Interviewer: The target is the phosphocarrier protein HPr, from the Terrabacteria group.

Target sequence: MRRFTYIVTDEMGIHARPAGALAREARKYSSRVTISAKGASKSAKDVFGLLGMGITRGMEITVSCEGPDEKQAAQELESFMERNL

Starting minibinder: SASERYEESILAIMRRALATGAIPARDLRRLFELHVEGKGGRVSDRFRREAEEILERLARLDEIRAALNQ

In silico complex, binder last:
């Protein structure tokens, strides 16, 4: 398992566009990708689950990657979030 | 069933987007298409029909709003 934390900087949080972009990026990897925030956990590949979490600017999220490509997934997703969230 | 309840929860989110206008129709359609793709196309016919109806209504509202704001 690989895990990292990220503090969301997007003014509108994880709204429709970044939720879709994150889900598309996460789906490139066969690993299970889980986002945890506010005591809830959802797959990063589930766009409507992500929207339902209500993640806002300044919130710290934890991203967990578990699977055969977990190292690559975590590395690329952390870079993706820095550029897009 | 659990599957039906999950589809209903997604429709509730989409209906709220229609009511509030918080998500442009283009973006909501993209999310719907990503969801269907993630299920390998395996969603109920009812879910697809109701979701498409919401998307069509939102697209019409977006067009009206755009025309009023020109």
């Amino acid at each position: 398992m690989r895990r990292f934390t990220y503090i969301v900087t997007d003014e509108m949080g994880i709204h429709a566009r970044p939720a879709g972009a994150l889900a598309r990026e996460a789906r490139k990897y066969s690993s299970r990708v889980t986002i945890s925030a506010k005591g809830a956990s959802k797959s990063a590949k589930d766009v409507f689950g992500l929207l339902g979490m209500g993640i806002t600017r300044g919130m710290e999220i934890t991203v967990s990657c578990e699977g055969p490509d977990e190292k690559q997934a975590a590395q690329e997703l952390e870079s993706f979030m820095e550029r897009n969230l | 069933s659990a599957s039906e309840r999950y589809e209903e929860s997604i429709l509730a989110i989409m209906r709220r987007a229609l009511a509030t206008g918080a998500i442009p129709a283009r973006d909501l359609r993209r999310l719907f298409e990503l969801h269907v793709e993630g299920k390998g196309g395996r969603v109920s016919d009812r879910f697809r029909r109701e979701a498409e109806e919401i998307l069509e209504r939102l697209a019409r509202l977006d067009e009206i709003r755009a025309a009023l704001n020109q």

Designer: Every structure and every effect on binding here is a computer prediction, not a measurement.

Interviewer: The first step puts asparagine in place of Leu31, which sits in the binder's second helix against the target's Ala16, Val47 and Phe48. What happens?

Designer: Predicted binding is much weaker. Asn31 still touches Val47 and Phe48 and hydrogen-bonds to the backbone of Ala16, but the binder's Leu34 loses contact with the target's Arg24. In this setting, the new bond may not make up for the lost hydrophobic packing.

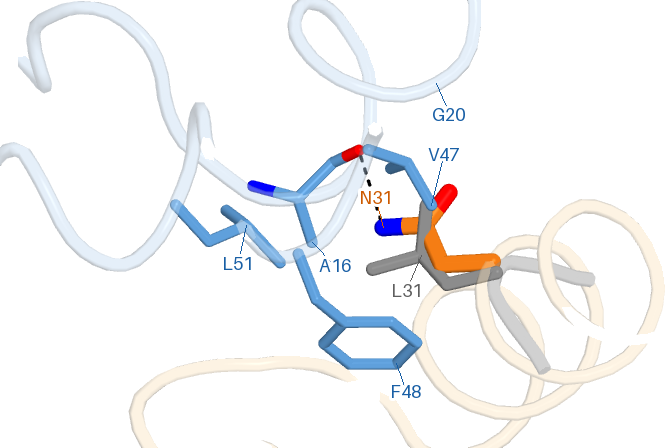
Asparagine in place of Leu31 near the target's Ala16, Val47 and Phe48, with the old side chain gray, the new one orange and target residues blue. These views use one predicted model apiece and draw its polar contacts as dashes; the text counts only contacts that most of the models share.

Interviewer: Back on the starting design, what about methionine in place of Ile13 and leucine in place of Met14? Both original residues pack from the first helix onto the target's Phe48.

Designer: The modelled interaction gets far weaker. Met13 keeps its contact, but Leu14 only grazes the ring, and the binder's Ile23 comes off the target's Ala16. Leucine may lack methionine's reach, though this pair cannot separate the two mutations.

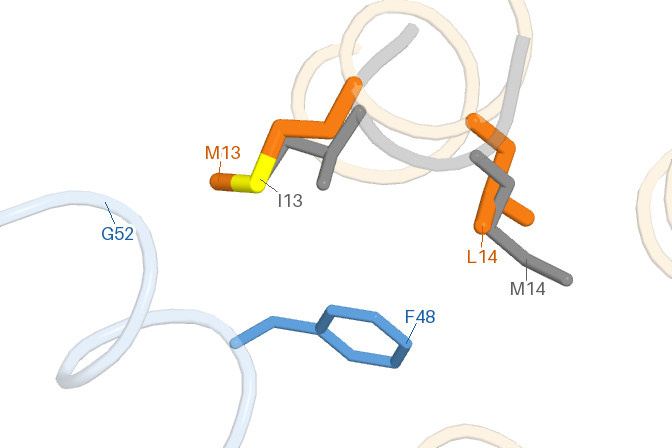
Methionine in place of Ile13 and leucine in place of Met14, near the target's Phe48 and Gly52.

Interviewer: Next come lysine in place of Arg26, which has no steady target contact, and glutamine in place of Leu34. That leucine lies against the target's Gly20, Arg24 and Val47, with a backbone hydrogen bond to Arg27.

Designer: Together they make predicted binding much weaker, and the binder shifts. Lys26 finds no steady partner, while Gln34 keeps only Gly20, touching it and hydrogen-bonding to its backbone. Losing leucine's broad contact is a plausible cause, but is not isolated here.

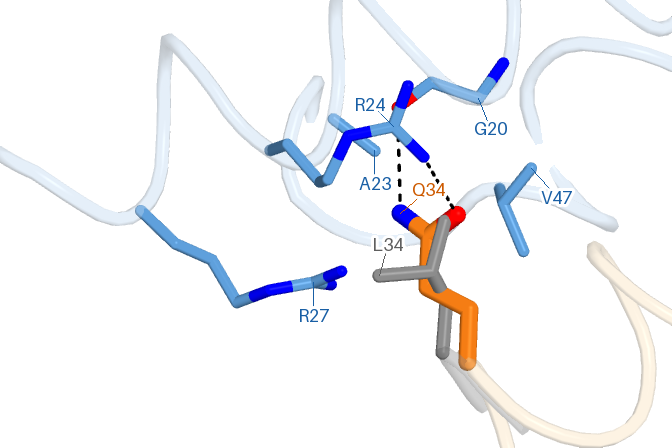
Glutamine in place of Leu34, near the target's Gly20, Arg24, Arg27 and Val47.

Interviewer: And glutamine in place of Leu31, against the target's Ala16, Val47 and Phe48?

Designer: The modelled interaction gets much weaker, with no reliable placement of the binder. A long polar side chain may fit this hydrophobic spot poorly. The starting design remains the best design so far.

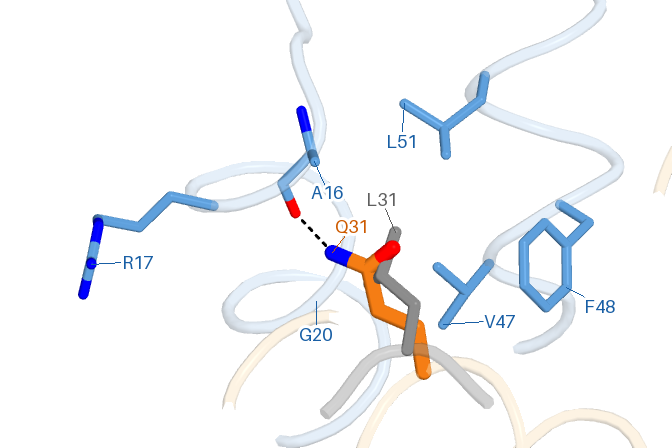
Glutamine in place of Leu31, near the target's Ala16, Val47 and Phe48.

Interviewer: Now take lysine in place of Tyr6, with methionine in place of Ile13. In the first helix, the tyrosine hydrogen-bonds to the target's Asp46 and the isoleucine touches its Phe48.

Designer: Predicted binding is stronger, and both mutations carry forward. Lys6 forms a salt bridge with Asp46, and Met13 rests on Phe48. Pairing opposite charges probably helps, although neither mutation can take the credit alone.

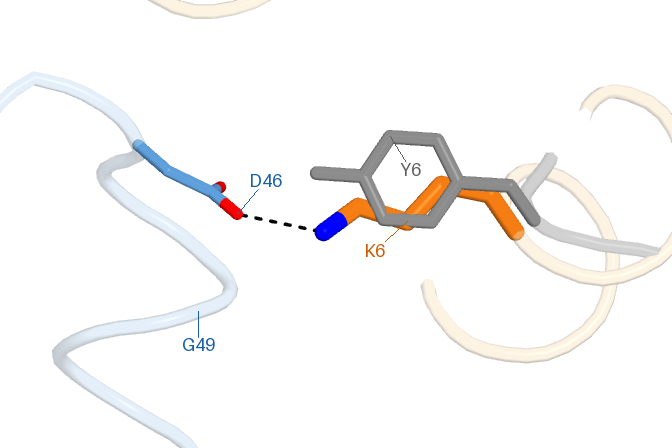
Lysine in place of Tyr6, near the target's Asp46 and Gly49.

Interviewer: On that design, what does asparagine in place of Leu31 do? The leucine still touches the target's Ala16, Val47 and Phe48.

Designer: This time the modelled interaction gets stronger, giving a new best design so far. Asn31 again bonds to the backbone of Ala16 and touches Val47 and Phe48, while the binder's Leu34 gains packing against the target's Arg27. Asparagine's own contacts don't explain the reversal. Perhaps Lys6 and Met13 seat the binder slightly differently; a mutation's value can depend on the rest of the sequence.

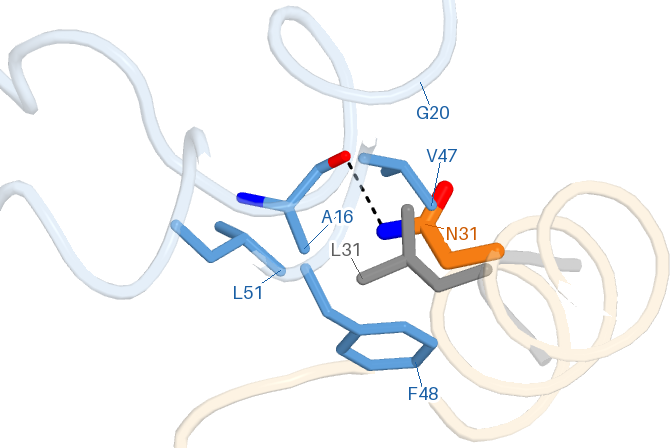
Asparagine in place of Leu31, beside the target's Ala16, Gly20, Val47 and Phe48.

Interviewer: With Asn31 kept, consider threonine in place of Phe32 and tryptophan in place of Leu34. The phenylalanine just brushes the target's Phe48; the leucine covers its Gly20, Ala23, Arg24, Arg27 and Val47.

Designer: Predicted binding is far weaker, and the complex has no dependable arrangement. Tryptophan may be too bulky, or threonine may unsettle the binder's helix.

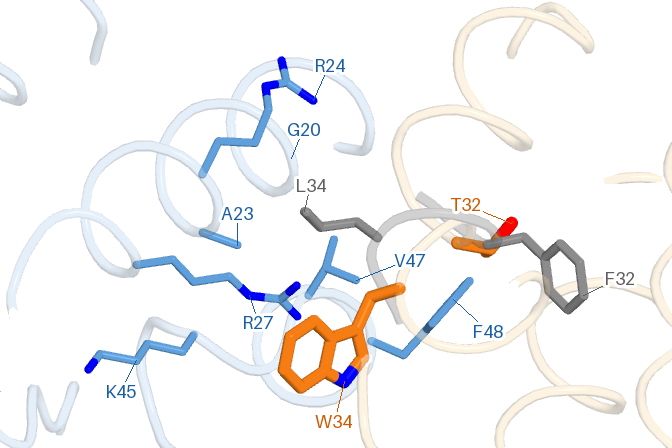
Threonine in place of Phe32 and tryptophan in place of Leu34, overlaid on the earlier pose near the target's Arg24, Arg27, Val47 and Phe48.

Interviewer: What about alanine in place of Glu63, in the third helix, with no steady target contact?

Designer: Predicted binding is essentially unchanged. Ala63 makes no steady contact either, as expected away from the interface, and it is not kept.

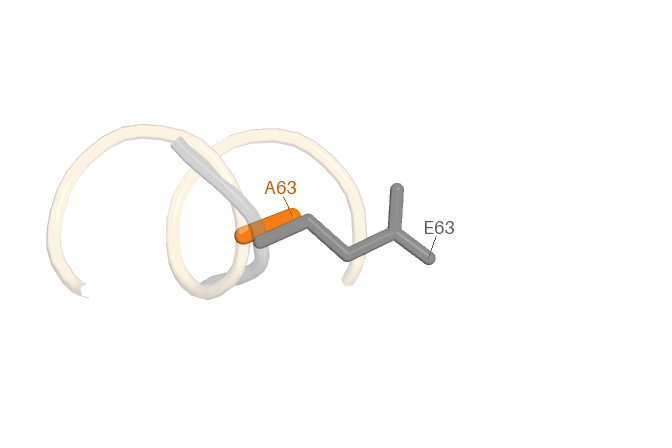
Alanine in place of Glu63, with no target residue close enough to show.

Interviewer: Another step pairs leucine in place of Met13, which touches the target's Phe48, with tyrosine in place of Glu37, which lightly meets its Arg27.

Designer: The modelled interaction gets much weaker, leaving the binder's position uncertain. Leucine's branching could disturb the fit on Phe48, and tyrosine removes a negative charge near Arg27. Either could be responsible.

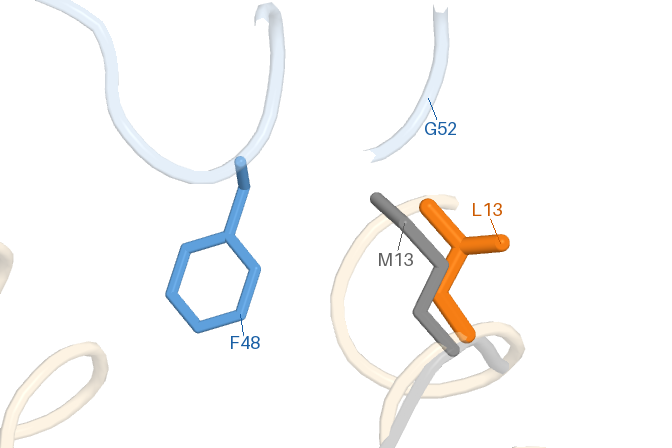
Leucine in place of Met13, overlaid on the earlier pose near the target's Phe48 and Gly52.

Interviewer: How does valine in place of Leu34 fare, where leucine spans the target's Gly20, Ala23, Arg24, Arg27 and Val47?

Designer: Predicted binding is much weaker. Val34 keeps the backbone bond to Arg27 but packs only against Val47, and a new contact between the binder's Met13 and the target's Leu51 does not compensate. Valine seems too short to cover the patch.

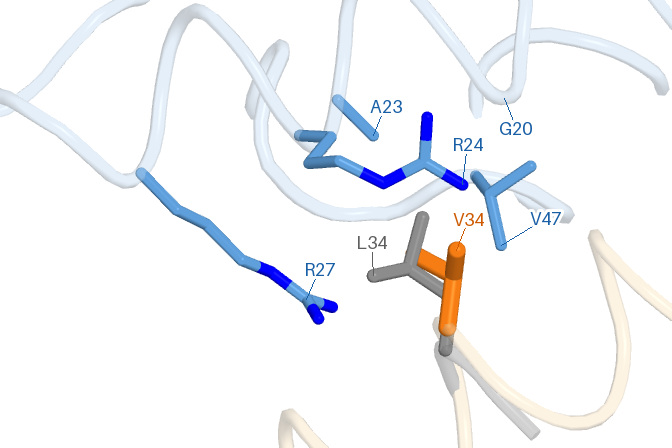
Valine in place of Leu34, near the target's Gly20, Ala23, Arg24, Arg27 and Val47.

Interviewer: And valine in place of Leu28, which rests on the target's Phe48 from the second helix?

Designer: The modelled interaction gets far weaker, and no trustworthy pose emerges. Valine is hydrophobic too, but it is shorter and less suited to helices, so leucine's shape probably matters.

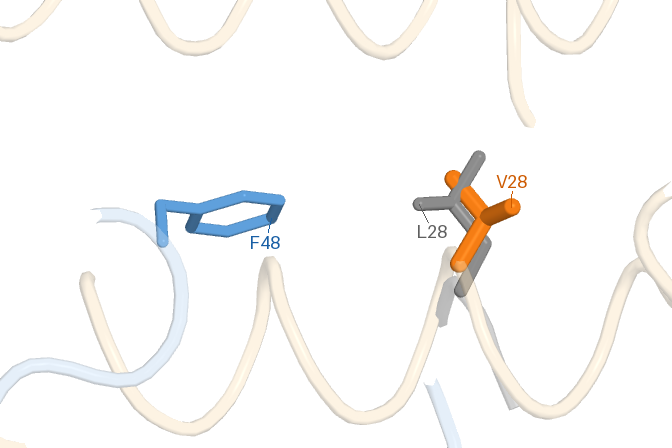
Valine in place of Leu28, overlaid on the earlier pose beside the target's Phe48.

Interviewer: Suppose phenylalanine goes in place of Asn31, which bonds to the backbone of the target's Ala16 and touches its Val47 and Phe48.

Designer: Then predicted binding is far weaker, without a reliable pose. The ring cannot make that hydrogen bond and probably overfills the space.

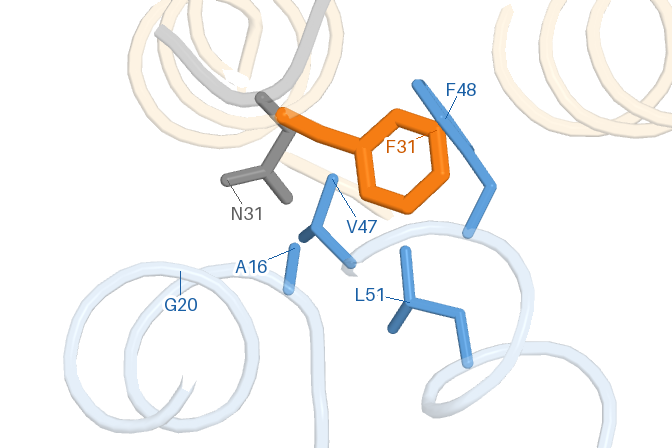
Phenylalanine in place of Asn31, overlaid on the earlier pose near the target's Ala16, Val47 and Phe48.

Interviewer: What about glutamine in place of Asn31, among those same target residues?

Designer: Again the modelled interaction gets much weaker, and the placement is unresolved. Glutamine has the same amide but an extra carbon, suggesting that this site has little room for added length.

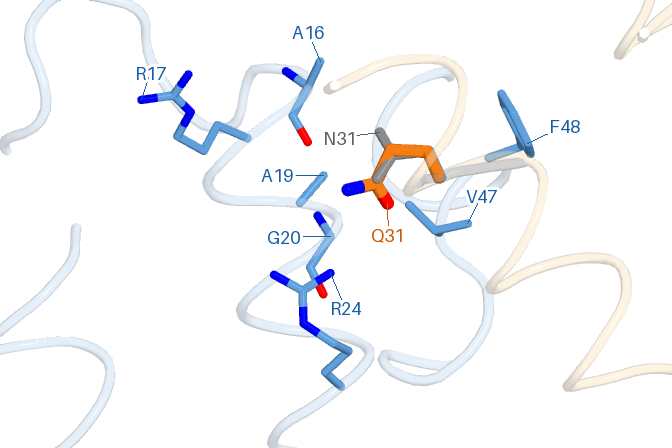
Glutamine in place of Asn31, overlaid on the earlier pose near the target's Ala16, Gly20, Val47 and Phe48.

Interviewer: In the first helix, Ile10 leans on the target's Phe48. What happens with phenylalanine in place of Ile10?

Designer: Predicted binding is much weaker, with no clear docking position. Aromatic rings can stack, but several binder side chains already surround Phe48, and there may be no room for this one.

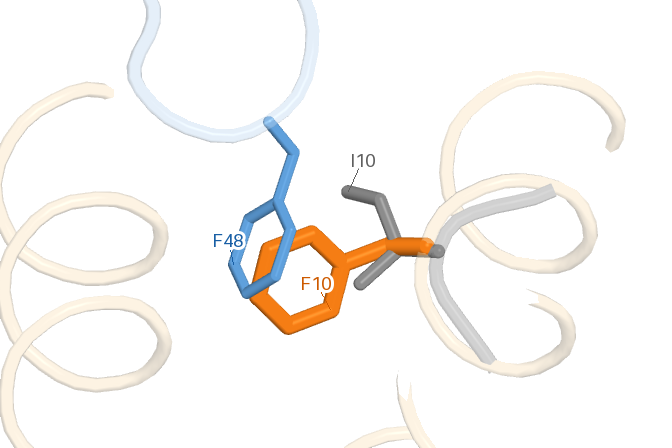
Phenylalanine in place of Ile10, overlaid on the earlier pose beside the target's Phe48.

Interviewer: Next is histidine in place of Asp27. That binder aspartate lies against the target's Arg17 and forms a salt bridge with it.

Designer: The modelled interaction gets far weaker, and the pose becomes unreliable. Histidine has no negative charge to offer, so losing the bridge is the likely cause.

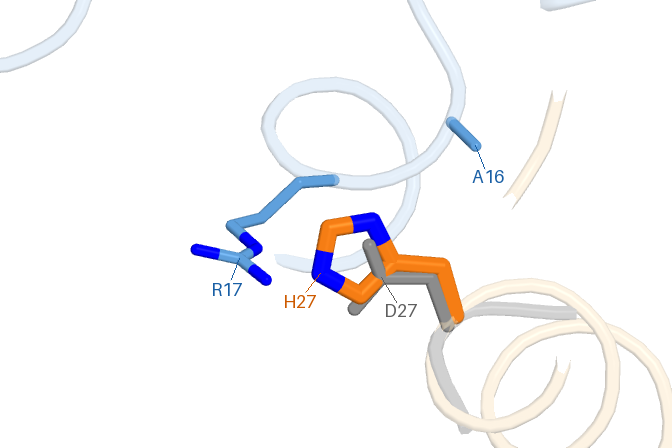
Histidine in place of Asp27, overlaid on the earlier pose near the target's Ala16 and Arg17.

Interviewer: And arginine in place of Glu37, which only skims the target's Arg27?

Designer: Much weaker predicted binding follows, with no dependable pose. The new arginine probably repels Arg27. Even a light contact can matter, since charges act over a distance.

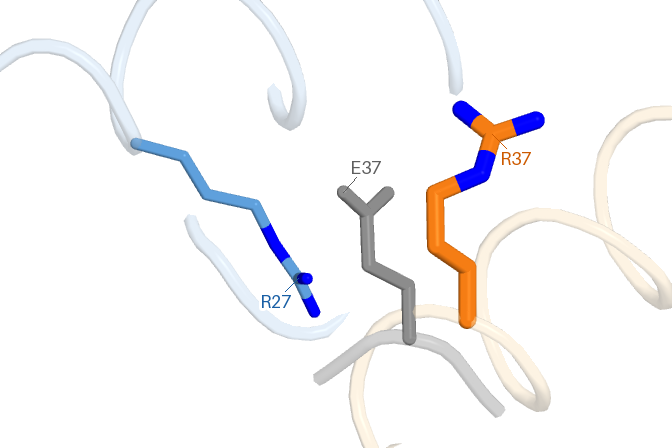
Arginine in place of Glu37, near the target's Arg27.

Interviewer: What about glutamate in place of Arg30? This second-helix arginine has no steady target contact in the best design so far.

Designer: The modelled interaction gets stronger, and the mutation is kept. Glu30 forms a salt bridge with the target's Arg24. In the starting design Arg30 sat close to that same positive charge, so the reversal probably removes some repulsion as well as adding attraction.

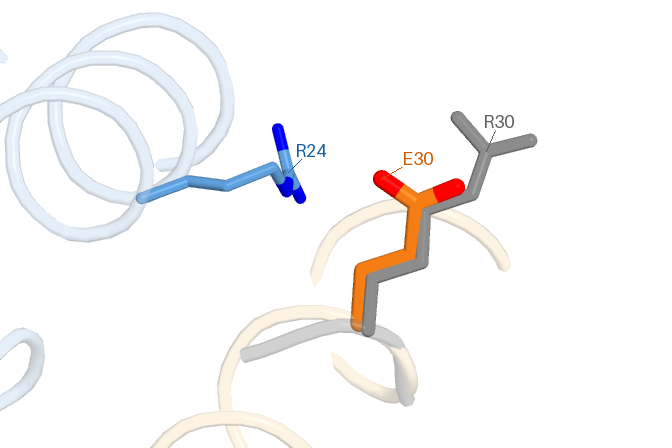
Glutamate in place of Arg30, beside the target's Arg24.

Interviewer: Building on Glu30, what does arginine in place of Leu28 do to the packing on the target's Phe48?

Designer: Predicted binding is far weaker, and the binder has no convincing placement. Arginine likely brings a charge into a hydrophobic cluster that, as valine suggested, depends on leucine's fit.

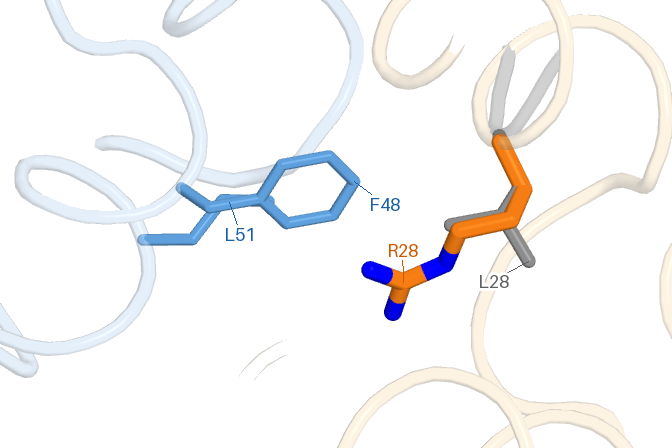
Arginine in place of Leu28, overlaid on the earlier pose near the target's Phe48 and Leu51.

Interviewer: And phenylalanine in place of Leu34, which now touches the target's Gly20, Arg24 and Arg27 and keeps its backbone bond to Arg27?

Designer: The modelled interaction gets much weaker as the binder moves. Phe34 lands on the target's Lys45 and Asp46. The binder's Asp27 and Glu30 switch to the target's Arg24 and Arg27 respectively, and its Arg26 comes close to the like-charged Arg24. Its Lys6 loses the bridge to Asp46, and contacts with the target's Ala16 and Arg17 are lost. The ring probably cannot fit where leucine does.

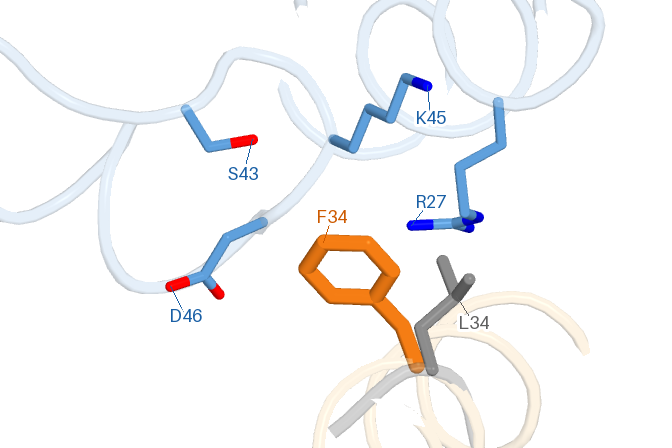
Phenylalanine in place of Leu34, with the old binder overlaid on the new pose, near the target's Arg27, Lys45 and Asp46.

Interviewer: Which design is best overall?

Designer: The one carrying Lys6, Met13, Glu30 and Asn31. Its predicted binding is far stronger than the starting design's, and its interface is modelled with confidence.

Final minibinder: SASERKEESILAMMRRALATGAIPARDLRENFELHVEGKGGRVSDRFRREAEEILERLARLDEIRAALNQ

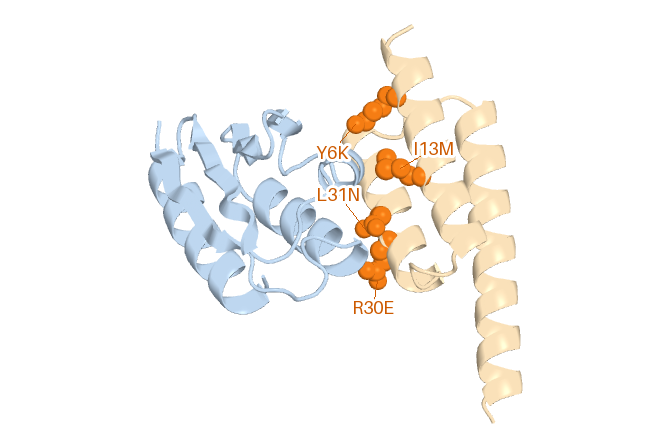
The whole final complex, with the target pale blue, the binder pale orange and side chains that differ from the start as orange spheres.

Interviewer: What does this target want from a binder?

Designer: The predictions favor a snug, mostly hydrophobic cradle for the target's Phe48, built from the binder's Ile10, Met13, Met14, Leu28 and His35, with Ile23 against the target's Ala16. They favor leucine at binder position 34, across the target's Gly20, Arg24 and Arg27. At position 31, asparagine bonds to the backbone of Ala16, though it is favored only once Lys6 and Met13 are present.

Around that core, they favor opposite charges: the binder's Lys6, Asp27, Glu30 and Glu37 pair with the target's Asp46, Arg17, Arg24 and Arg27, respectively. They disfavor aromatic rings at binder positions 10, 31 and 34, valine at 28 or 34, glutamine at 31, arginine at 28, and giving up the negative charges that face the target's arginines.